Editing a Minibinder for Cytidine Deaminase

The target is cytidine deaminase: MTDLPHVHDAEPRPGEGTDQGGTAVGPSVDWDALRDAAREIMTRAYAPYSGFPVGAAALVDDGRVVVGCNVENAAYGVTLCAECSLVSSLVGTGGGRLVAFACVDGHGATLMPCGRCRQLLWEHGGPDLLVDTVRGIKTMRDVLPDAFGPEDLEERS

The starting binder has 66 residues: EPIDYDNLTEEEIERLLRIASAQAEADYGMTPEEFYKMADRIIAEFEADGYSVSDAVYYIMRRVMQ

A model of the two together, with the target as the first chain:
């Protein structure tokens, strides 16, 4: 784990084409609405140190949308990611399974979940969770192929 | 005063890299030494391709920050 950009290198370099094109074939998810929810909560982020606000939104299997934003801290390593508050809200409002996830930065541009956040999303959404990525809609299985969780141990993948 | 990621000052770059290093350690177990070695390589690669240091730092932030 010595090279963050190369380990899960979904992020294009400037000038490289990105195709978030779209409307992935899959469950009927209103991706524009989900991205808009992520953009809305992003405006409430507490990011005074980096100026890098992040917002996340996810569709739950019962139809709820849960959201979260990052909360920075002067002790930088204590910063809470958007996915942390999203998963806390999921559990605190009744649980369920995440079925679709989108995450955006301060420009409203799609972000990839970080390594710890991929594990959080894996635990609560599993391998079939749909993730909005800079390269289109993918499953969590595709985004985190080395993820290790209860579902990988106990269930079919 | 908002940070302009298109035109980062040297002081801003240093601060952002410290923030990113702390996040990488917390989220990936990457030591600061490993982080700065990677960051320096990415910056050098971006500059070799005609991009700015600001472009490279923004790229790093997008990969690290959540």
């Amino acid at each position: 784990m010595t090279d963050l950009p190369h380990v899960h290198d979904a992020e294009p370099r400037p000038g490289e084409g990105t195709d978030q094109g779209g409307t992935a074939v899959g469950p009927s998810v209103d991706w524009d609405a989900l991205r808009d929810a992520a953009r809305e909560i992003m405006t409430r982020a507490y990011a005074p140190y980096s100026g890098f606000p992040v917002g996340a939104a996810a569709l739950v299997d019962d139809g709820r949308v849960v959201v979260g934003c990052n909360v920075e801290n002067a002790a930088y390593g204590v910063t809470l990611c958007a996915e942390c508050s999203l998963v806390s809200s999921l559990v605190g409002t009744g649980g369920g399974r995440l079925v679709a996830f989108a995450c955006v930065d301060g420009h409203g541009a799609t972000l990839m979940p970080c390594g710890r956040c991929r594990q959080l999303l894996w635990e609560h959404g599993g391998p079939d969770l749909l993730v909005d990525t800079v390269r289109g809609i993918k499953t969590m299985r595709d985004v985190l192929p080395d993820a290790f969780g209860p579902e990988d141990l106990e269930e079919r993948s | 005063e908002p940070i302009d990621y298109d035109n980062l000052t040297e002081e801003e770059i240093e601060r952002l890299l410290r923030i990113a290093s702390a996040q990488a350690e917390a989220d990936y177990g990457m030591t600061p030494e490993e982080f700065y070695k990677m960051a320096d390589r990415i910056i050098a690669e971006f500059e070799a391709d005609g991009y700015s240091v600001s472009d490279a730092v923004y790229y790093i932030m997008r990969r690290v920050m959540q």

All structures and binding effects here come from computation, not measurement.

1. The first round makes R41->L, Y59->I and M61->R in the starting binder, our template (the best design so far). R41 forms a salt bridge with target D3, Y59 rests against target E11, and M61 against target F52. Does this variant outperform the template? No, it is predicted to underperform badly, with no reliable bound position. Putting a charge beside the F52 ring is a plausible cause, though the other edits remove interacting groups too.

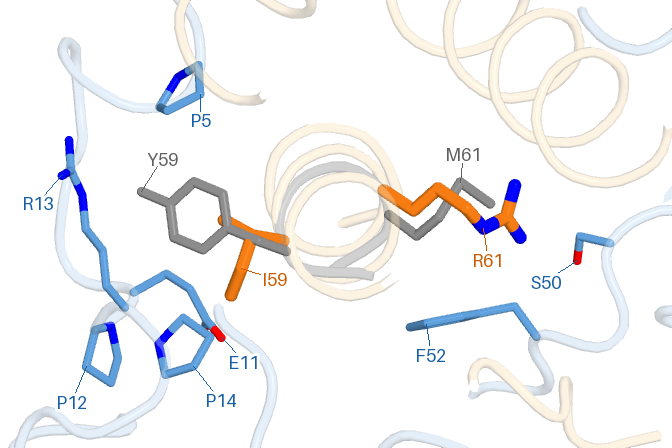
Y59->I and M61->R are laid onto the template's pose near target E11, R13 and F52, with old side chains gray, new ones orange and target residues blue. Each close-up shows one of several predicted models, with close polar atoms joined by dashes; the discussion ignores those that don't recur across predictions.

2. Next come Y5->H, R41->E and R63->E. Y5 hydrogen-bonds to the backbone of target S50 and touches target F52, while R41 and R63 meet target D3 and E11, respectively. Do these edits hurt binding? Yes, predicted binding suffers greatly, and the model cannot place the binder with confidence. The new glutamates may be repelled by those acidic partners, and histidine may fall short of the tyrosine's reach.

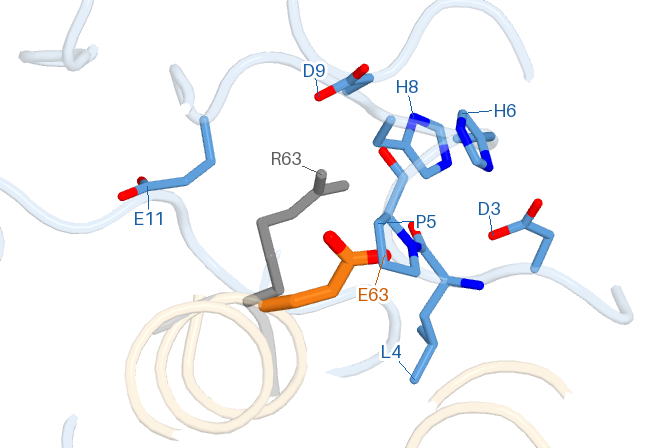
R63->E is laid onto the template's pose near target D3, D9 and E11.

3. This round tries A26->V, M38->A and F46->L. A26 grazes target G77, M38 lies against target D3 and L4, and F46 against target R13. Is this variant a stronger binder? Yes, it is predicted to be stronger, and it becomes the template with all three edits. V26 settles against target G77, A38 only brushes target L4, and L46 meets target P14. Binder D27 gains a backbone hydrogen bond with target R116. Binder Y28 loses its bond to target G115 but reaches target V7, and binder M30 reaches target P5. Valine may fill space that alanine leaves open, though no edit can be credited alone.

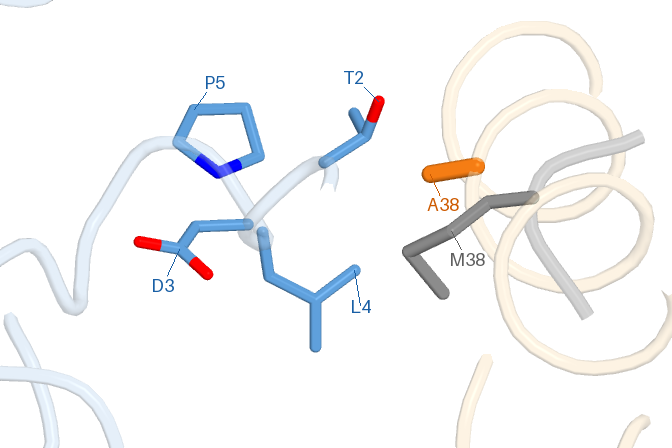
M38->A is shown with target D3, L4 and P5.

4. Consider L16->Q, E34->S and M65->F. L16 sits against target S50 and M65 against target F52, while E34 has no lasting partner. Would you expect these edits to help the binder engage the target? No, they should greatly hinder engagement, and no dependable complex emerges. Glutamine may weaken the nonpolar surface of the binder's first helix, or a rigid ring may fit beside F52 less easily than flexible methionine. The template keeps its residues.

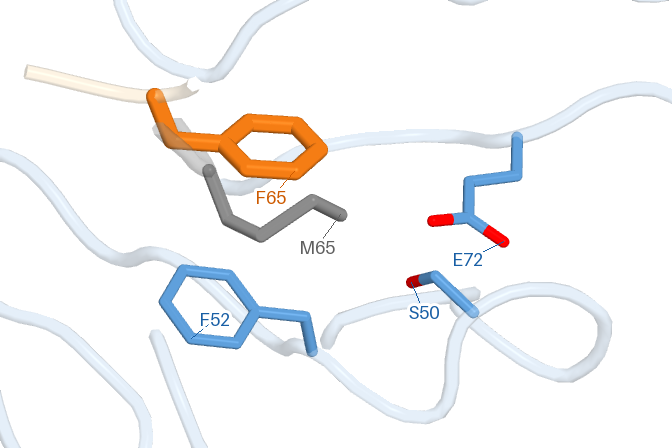
M65->F is shown with target S50, F52 and E72.

5. Now take L46->Y, Y58->V and M61->W. L46 touches target P14. Y58 and M61 both lean on target F52, and Y58 also lies against target H107 and hydrogen-bonds to it and to target D105. If we introduce these edits, should the binder improve? No, expect a steep decline, with the bound position left uncertain. Valine has neither the ring nor the hydroxyl of tyrosine, and tryptophan may crowd the same patch.

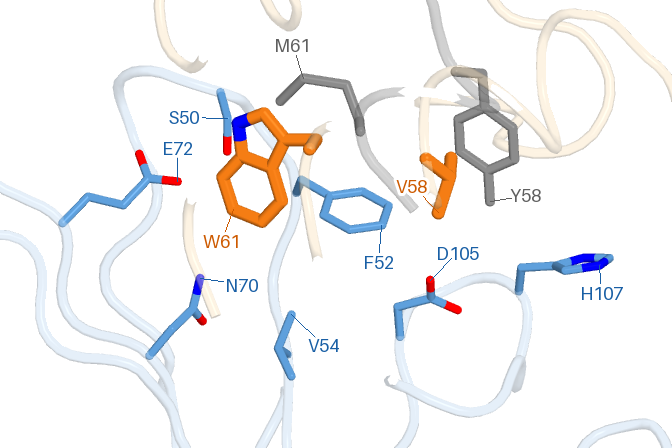
M61->W and Y58->V are shown with target F52, D105 and H107.

6. The edits here are E34->Q, R63->D and M65->V. E34 makes no regular contact, and M65 touches target F52. In the current template, R63 forms a salt bridge with target D3, hydrogen-bonds to the backbone of target V7 and touches target E11. Does the variant outperform the template? No, it is predicted to underperform. The binder shifts, D63 merely skims target L4, and binder M30 leaves target L4 and P5. V65 still meets F52, and Q34 stays free. An acid at position 63 may suit its acidic surroundings poorly, or the shorter valine may cover F52 less well.

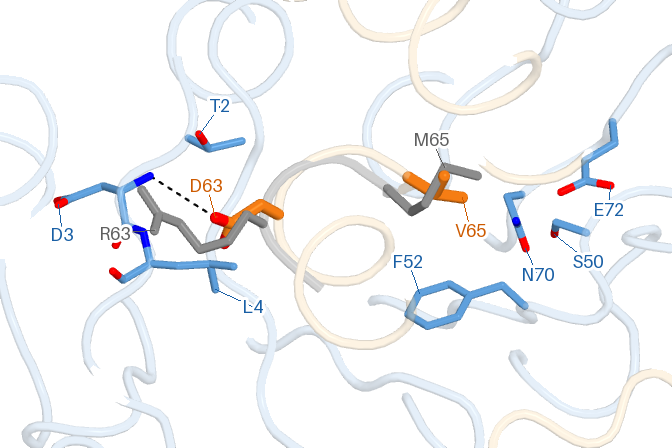
R63->D and M65->V are shown with target D3, L4 and F52.

7. This round brings Y5->L, R18->V and Q66->Y. Y5 holds target S50 and F52, and R18 grazes target Y76. Q66, the binder's last residue, nestles among target E83, P113, C114 and C117 and hydrogen-bonds to the backbones of target A82 and M112. Do the edits hurt binding? Yes, severely in the prediction, which finds no convincing placement. Leucine cannot supply a side-chain hydrogen bond at position 5, and tyrosine may be too large for the space around position 66.

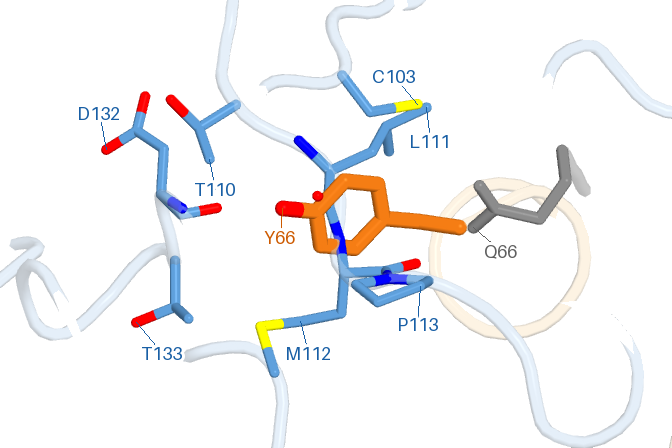
Q66->Y is laid onto the template's pose near target L111, M112 and P113.

8. Suppose we make Y5->W, R15->L and M30->F. Y5 bonds to the backbone of target S50, R15 to that of target Y49, and M30 rests on target L4 and P5. Is this a stronger binder? No, it is predicted to be far weaker, and its position is unresolved. The loop carrying target Y49 and S50 offers backbone groups that tyrosine and arginine can reach, so replacing both may release it. The part played by F30 is unknown.

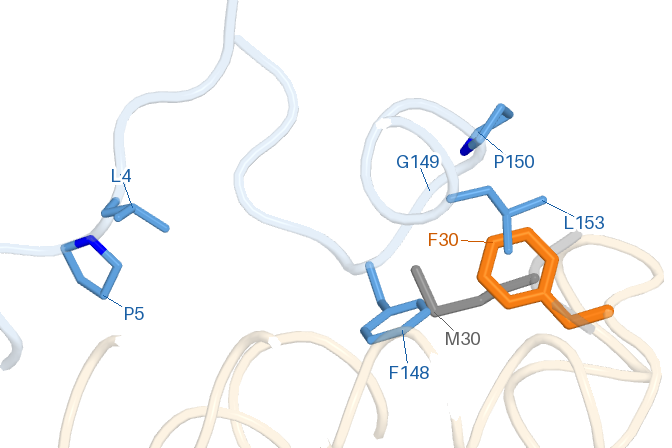
M30->F is shown with target L4, P5 and F148.

9. Next are Y28->F, Y59->L and M61->I. Y28 touches target V7, C114 and G115, Y59 touches target E11, R13 and P14, and M61 touches target F52. Would you expect these edits to help engagement? No, they should hinder it considerably. The binder moves, leaving F28 against target C114 and F148 and L59 without a steady partner, while I61 still meets F52. Binder M30 and L46 lose their hold near the target's N-terminus. Even conservative swaps may change the shape enough to unseat the binder.

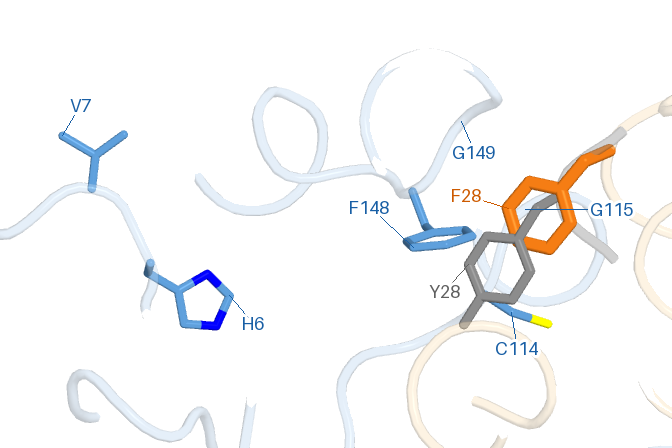
Y28->F is shown with target V7, C114, G115 and F148.

10. Now consider I19->E, D27->N and M30->N. I19 lies across target Y49, S50 and Y76, and M30 on target L4 and P5. D27 touches target C114 and holds target R116 by both a backbone hydrogen bond and a salt bridge. Should we expect these edits to improve the binder? No, expect a large decline. In a shifted pose, E19 keeps the tyrosines but loses S50, N27 has a neutral hydrogen bond in place of the salt bridge, and N30 bonds to the backbone of target F148. The new bonds probably cannot repay the lost charge pair and nonpolar contact.

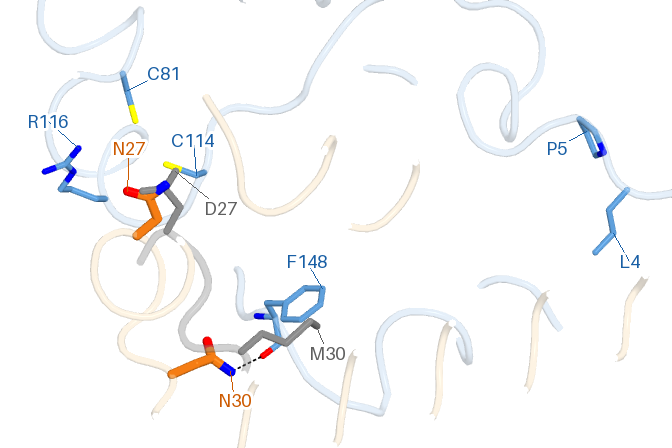
D27->N and M30->N are shown with target P5, C114, R116 and F148.

11. This round makes R62->Y, V64->I and Q66->F. R62 forms salt bridges with target E11 and D105, bonds to the backbone of target T110, and lies along target F52 and L111. V64 brushes target L4 and C114, and Q66 sits by target P113. Does the variant outperform the template? No, it is predicted to fall far behind, with no trustworthy pose. Tyrosine cannot replace the arginine's charge, and a ring at position 66 may again be too bulky.

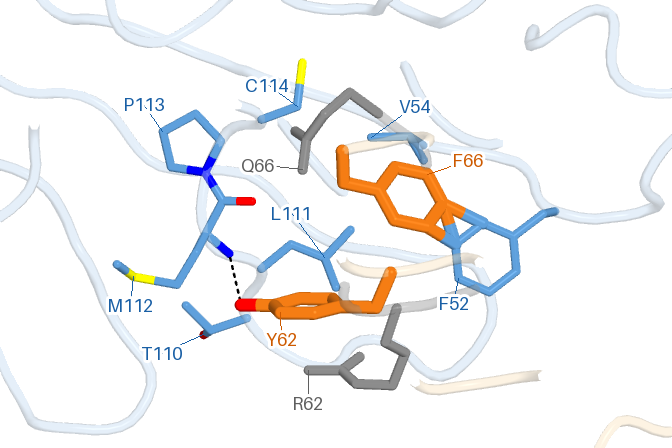
Q66->F and R62->Y are shown with target F52, T110, L111 and P113.

12. Take R18->E, A22->E and L46->Y. R18 skims target Y76, A22 sits against it, and L46 touches target P14. Do these edits hurt binding? Yes, predicted binding is worse. Both glutamates contact Y76, E22 also bonds to the backbone of target G77, and Y46 meets target R13. Elsewhere, binder D27, Y28 and Y59 lose some packing. The contacts do not clearly explain the decline, although partly burying charges against a ring could cost more than a hydrogen bond returns.

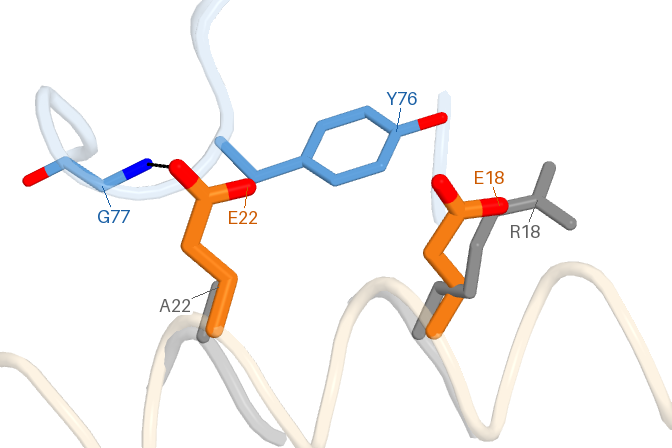
A22->E and R18->E are shown with target Y76 and G77.

13. Here we try E34->D, Y58->N and R63->V. E34 has no fixed partner, Y58 joins target F52, D105 and H107, and R63 reaches target D3, V7 and E11. Is this variant a stronger binder? No, it is modelled as much weaker and never settles into a clear position. Asparagine can form hydrogen bonds, but it is probably too short to make those of Y58, and it has no ring to lay against F52. Valine at position 63 may contribute as well.

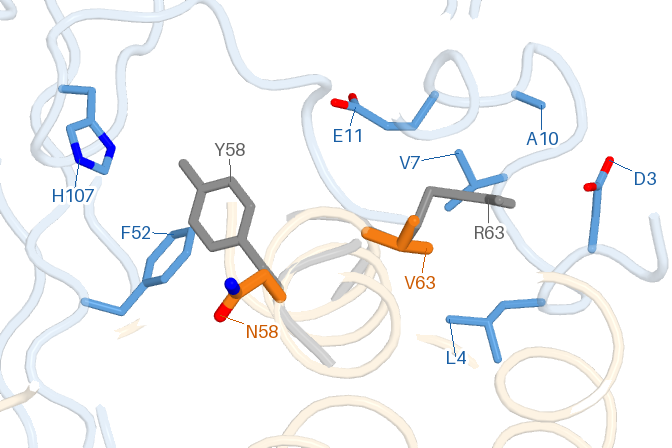
R63->V and Y58->N are laid onto the template's pose near target D3, E11, F52 and H107.

14. The next edits are Y28->W, E34->W and R62->S. Y28 lies against target V7, C114 and G115, E34 is unengaged, and R62 pairs with target E11 and D105. Would you expect them to help engagement? No, they should hinder it greatly. As the binder shifts, W28 keeps C114 and G115, W34 finds no partner, and S62 only grazes target F52 and L111. Binder D27 also loses its backbone bond to target R116. Losing the arginine's length and charge is the likeliest cause.

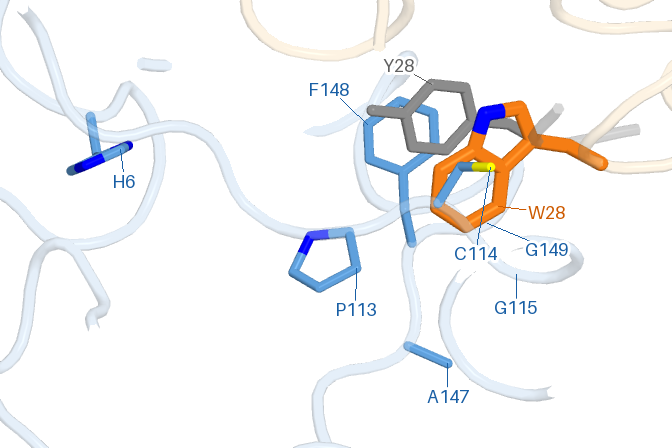
Y28->W is shown with target C114, G115 and F148.

15. Consider Y28->L, M61->D and R63->I. Y28 covers target V7, C114 and G115, M61 rests on target F52, and R63 pairs with target D3. If we introduce these edits, should the binder improve? No, expect a sharp decline, with no well-defined complex. Aspartate is a poor partner for a nonpolar ring such as F52. Since the variants with arginine, tryptophan or isoleucine there also fare badly, methionine's slim, flexible shape may matter.

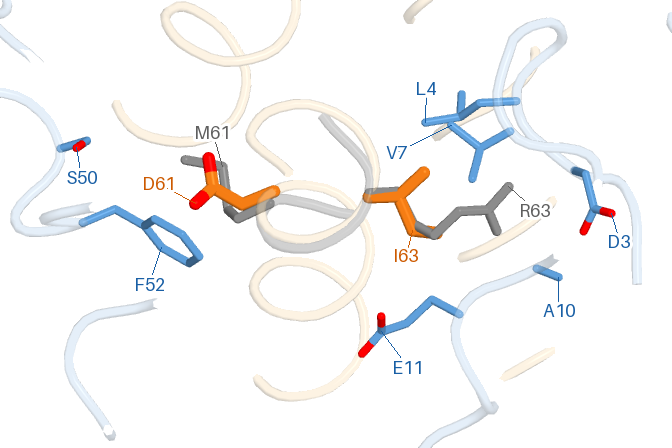
R63->I and M61->D are laid onto the template's pose near target D3, E11 and F52.

16. Now come Q23->M, R63->Q and Q66->P. Q23 grazes target Y76 and T79, R63 holds target D3, V7 and E11, and Q66 bonds to the backbones of target A82 and M112. Does this variant outperform the template? Yes, it is predicted to bind better, and the new template carries all three edits. The binder shifts, with M23 against target T79, P66 against target L111 and M112, and Q63 just brushing target C114. Snug nonpolar contacts may outweigh the lost polar ones, though the credit cannot be divided. The salt bridge from R63 appears dispensable, so its loss alone is unlikely to explain earlier declines.

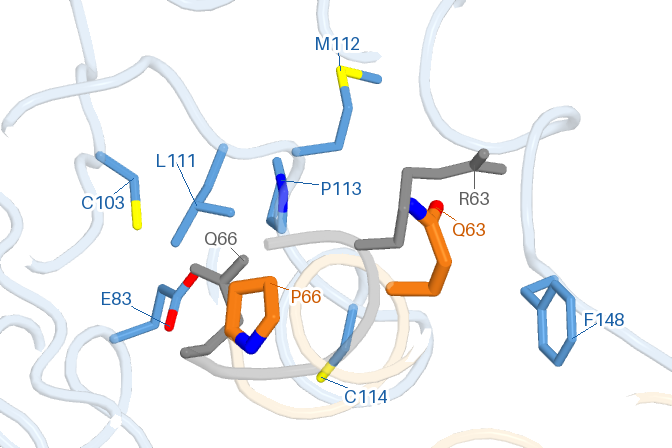
Q66->P and R63->Q are shown with target L111, M112 and C114.

17. This round tries M23->S, R62->W and P66->I. M23 touches target T79, and P66 touches target L111 and M112. R62 lies along target F52 and L111, pairs with target D105 and bonds to the backbone of target T110. Do the edits hurt binding? Yes, the predicted harm is large, and the binder's placement becomes doubtful. Tryptophan cannot form the salt bridge, serine offers little packing surface, and isoleucine may not fit where compact proline does.

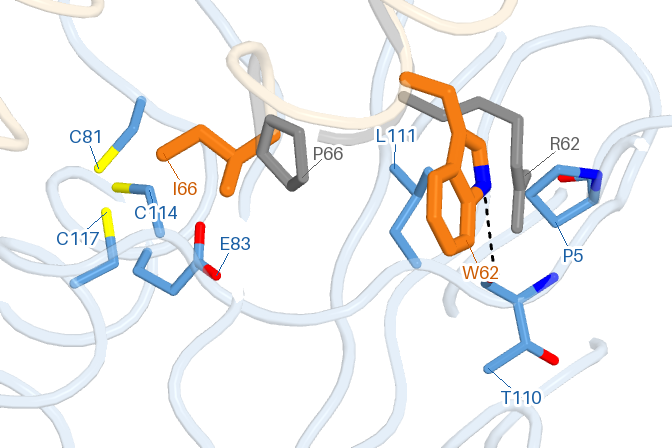
P66->I and R62->W are shown with target T110, L111 and C114.

18. Take I3->A, E34->M and Y58->H. I3 rests on target S50, E34 has no steady contact, and Y58 touches target F52 and bonds to target D105 and H107. Is this variant a stronger binder? No, it is predicted to be far weaker, without a credible bound position. Histidine keeps a ring but may not reach the tyrosine's polar partners, while alanine gives S50 less cover.

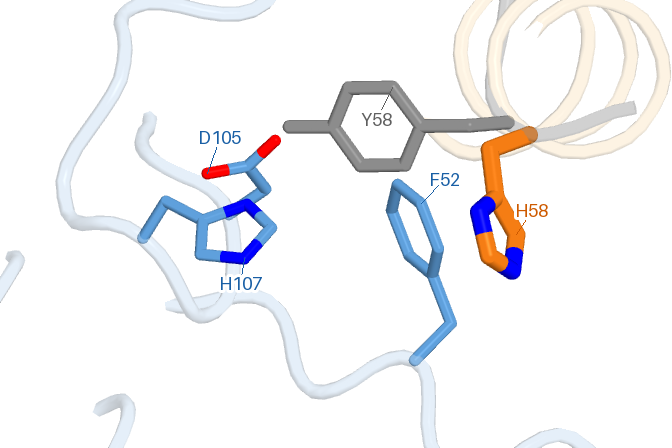
Y58->H is laid onto the template's pose near target F52, D105 and H107.

The best design is the template from round 16, which carries Q23->M, A26->V, M38->A, F46->L, R63->Q and Q66->P. It has a confidently modelled interface and is predicted to bind far better than the starting binder.

Its sequence is: EPIDYDNLTEEEIERLLRIASAMAEVDYGMTPEEFYKAADRIIAELEADGYSVSDAVYYIMRQVMP

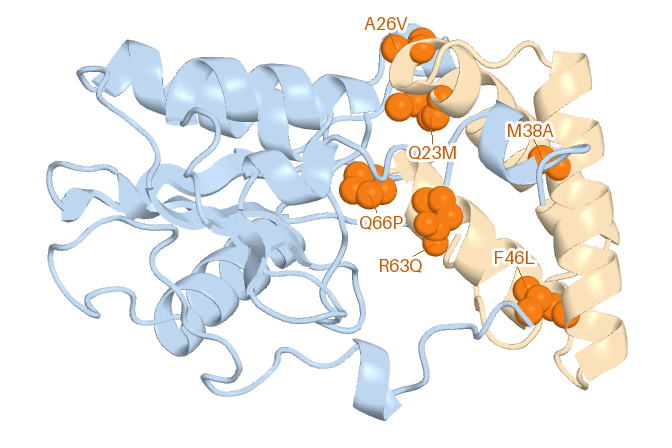
The final complex is shown with the target pale blue, the binder pale orange and the side chains that differ from the start as orange spheres.

What does this target want from a binder? Because every round changes several residues together, the preferences at single positions are inferences. The predictions favor surrounding target F52 with binder Y5, Y58, R62 and the flexible methionines M61 and M65. Tyrosine at 58 supplies both a ring and the reach to bond with target D105 and H107, while arginine at 62 supplies a long, charged link to target D105 and T110. The target's Y49 and S50 suit nonpolar cover from binder I3, L16 and I19, with Y5 and R15 bonding to their backbone.

Along target Y76, G77 and T79, the predictions favor nonpolar residues such as binder A22, M23 and V26. They also favor an acid at 27 for target R116, tyrosine at 28 for target C114, G115 and F148, methionine at 30 beside F148, and a compact proline at 66 against target L111 and M112. Neutral, polar glutamine is accepted at 63, and the final interface holds without steady contact from the binder's second helix.

The predictions disfavor designs that put charges at 19, 22 or 61, acids at 63, or large rings at 66, and those that replace Y5, Y28, Y58, M61 or R62, even with a similar side chain.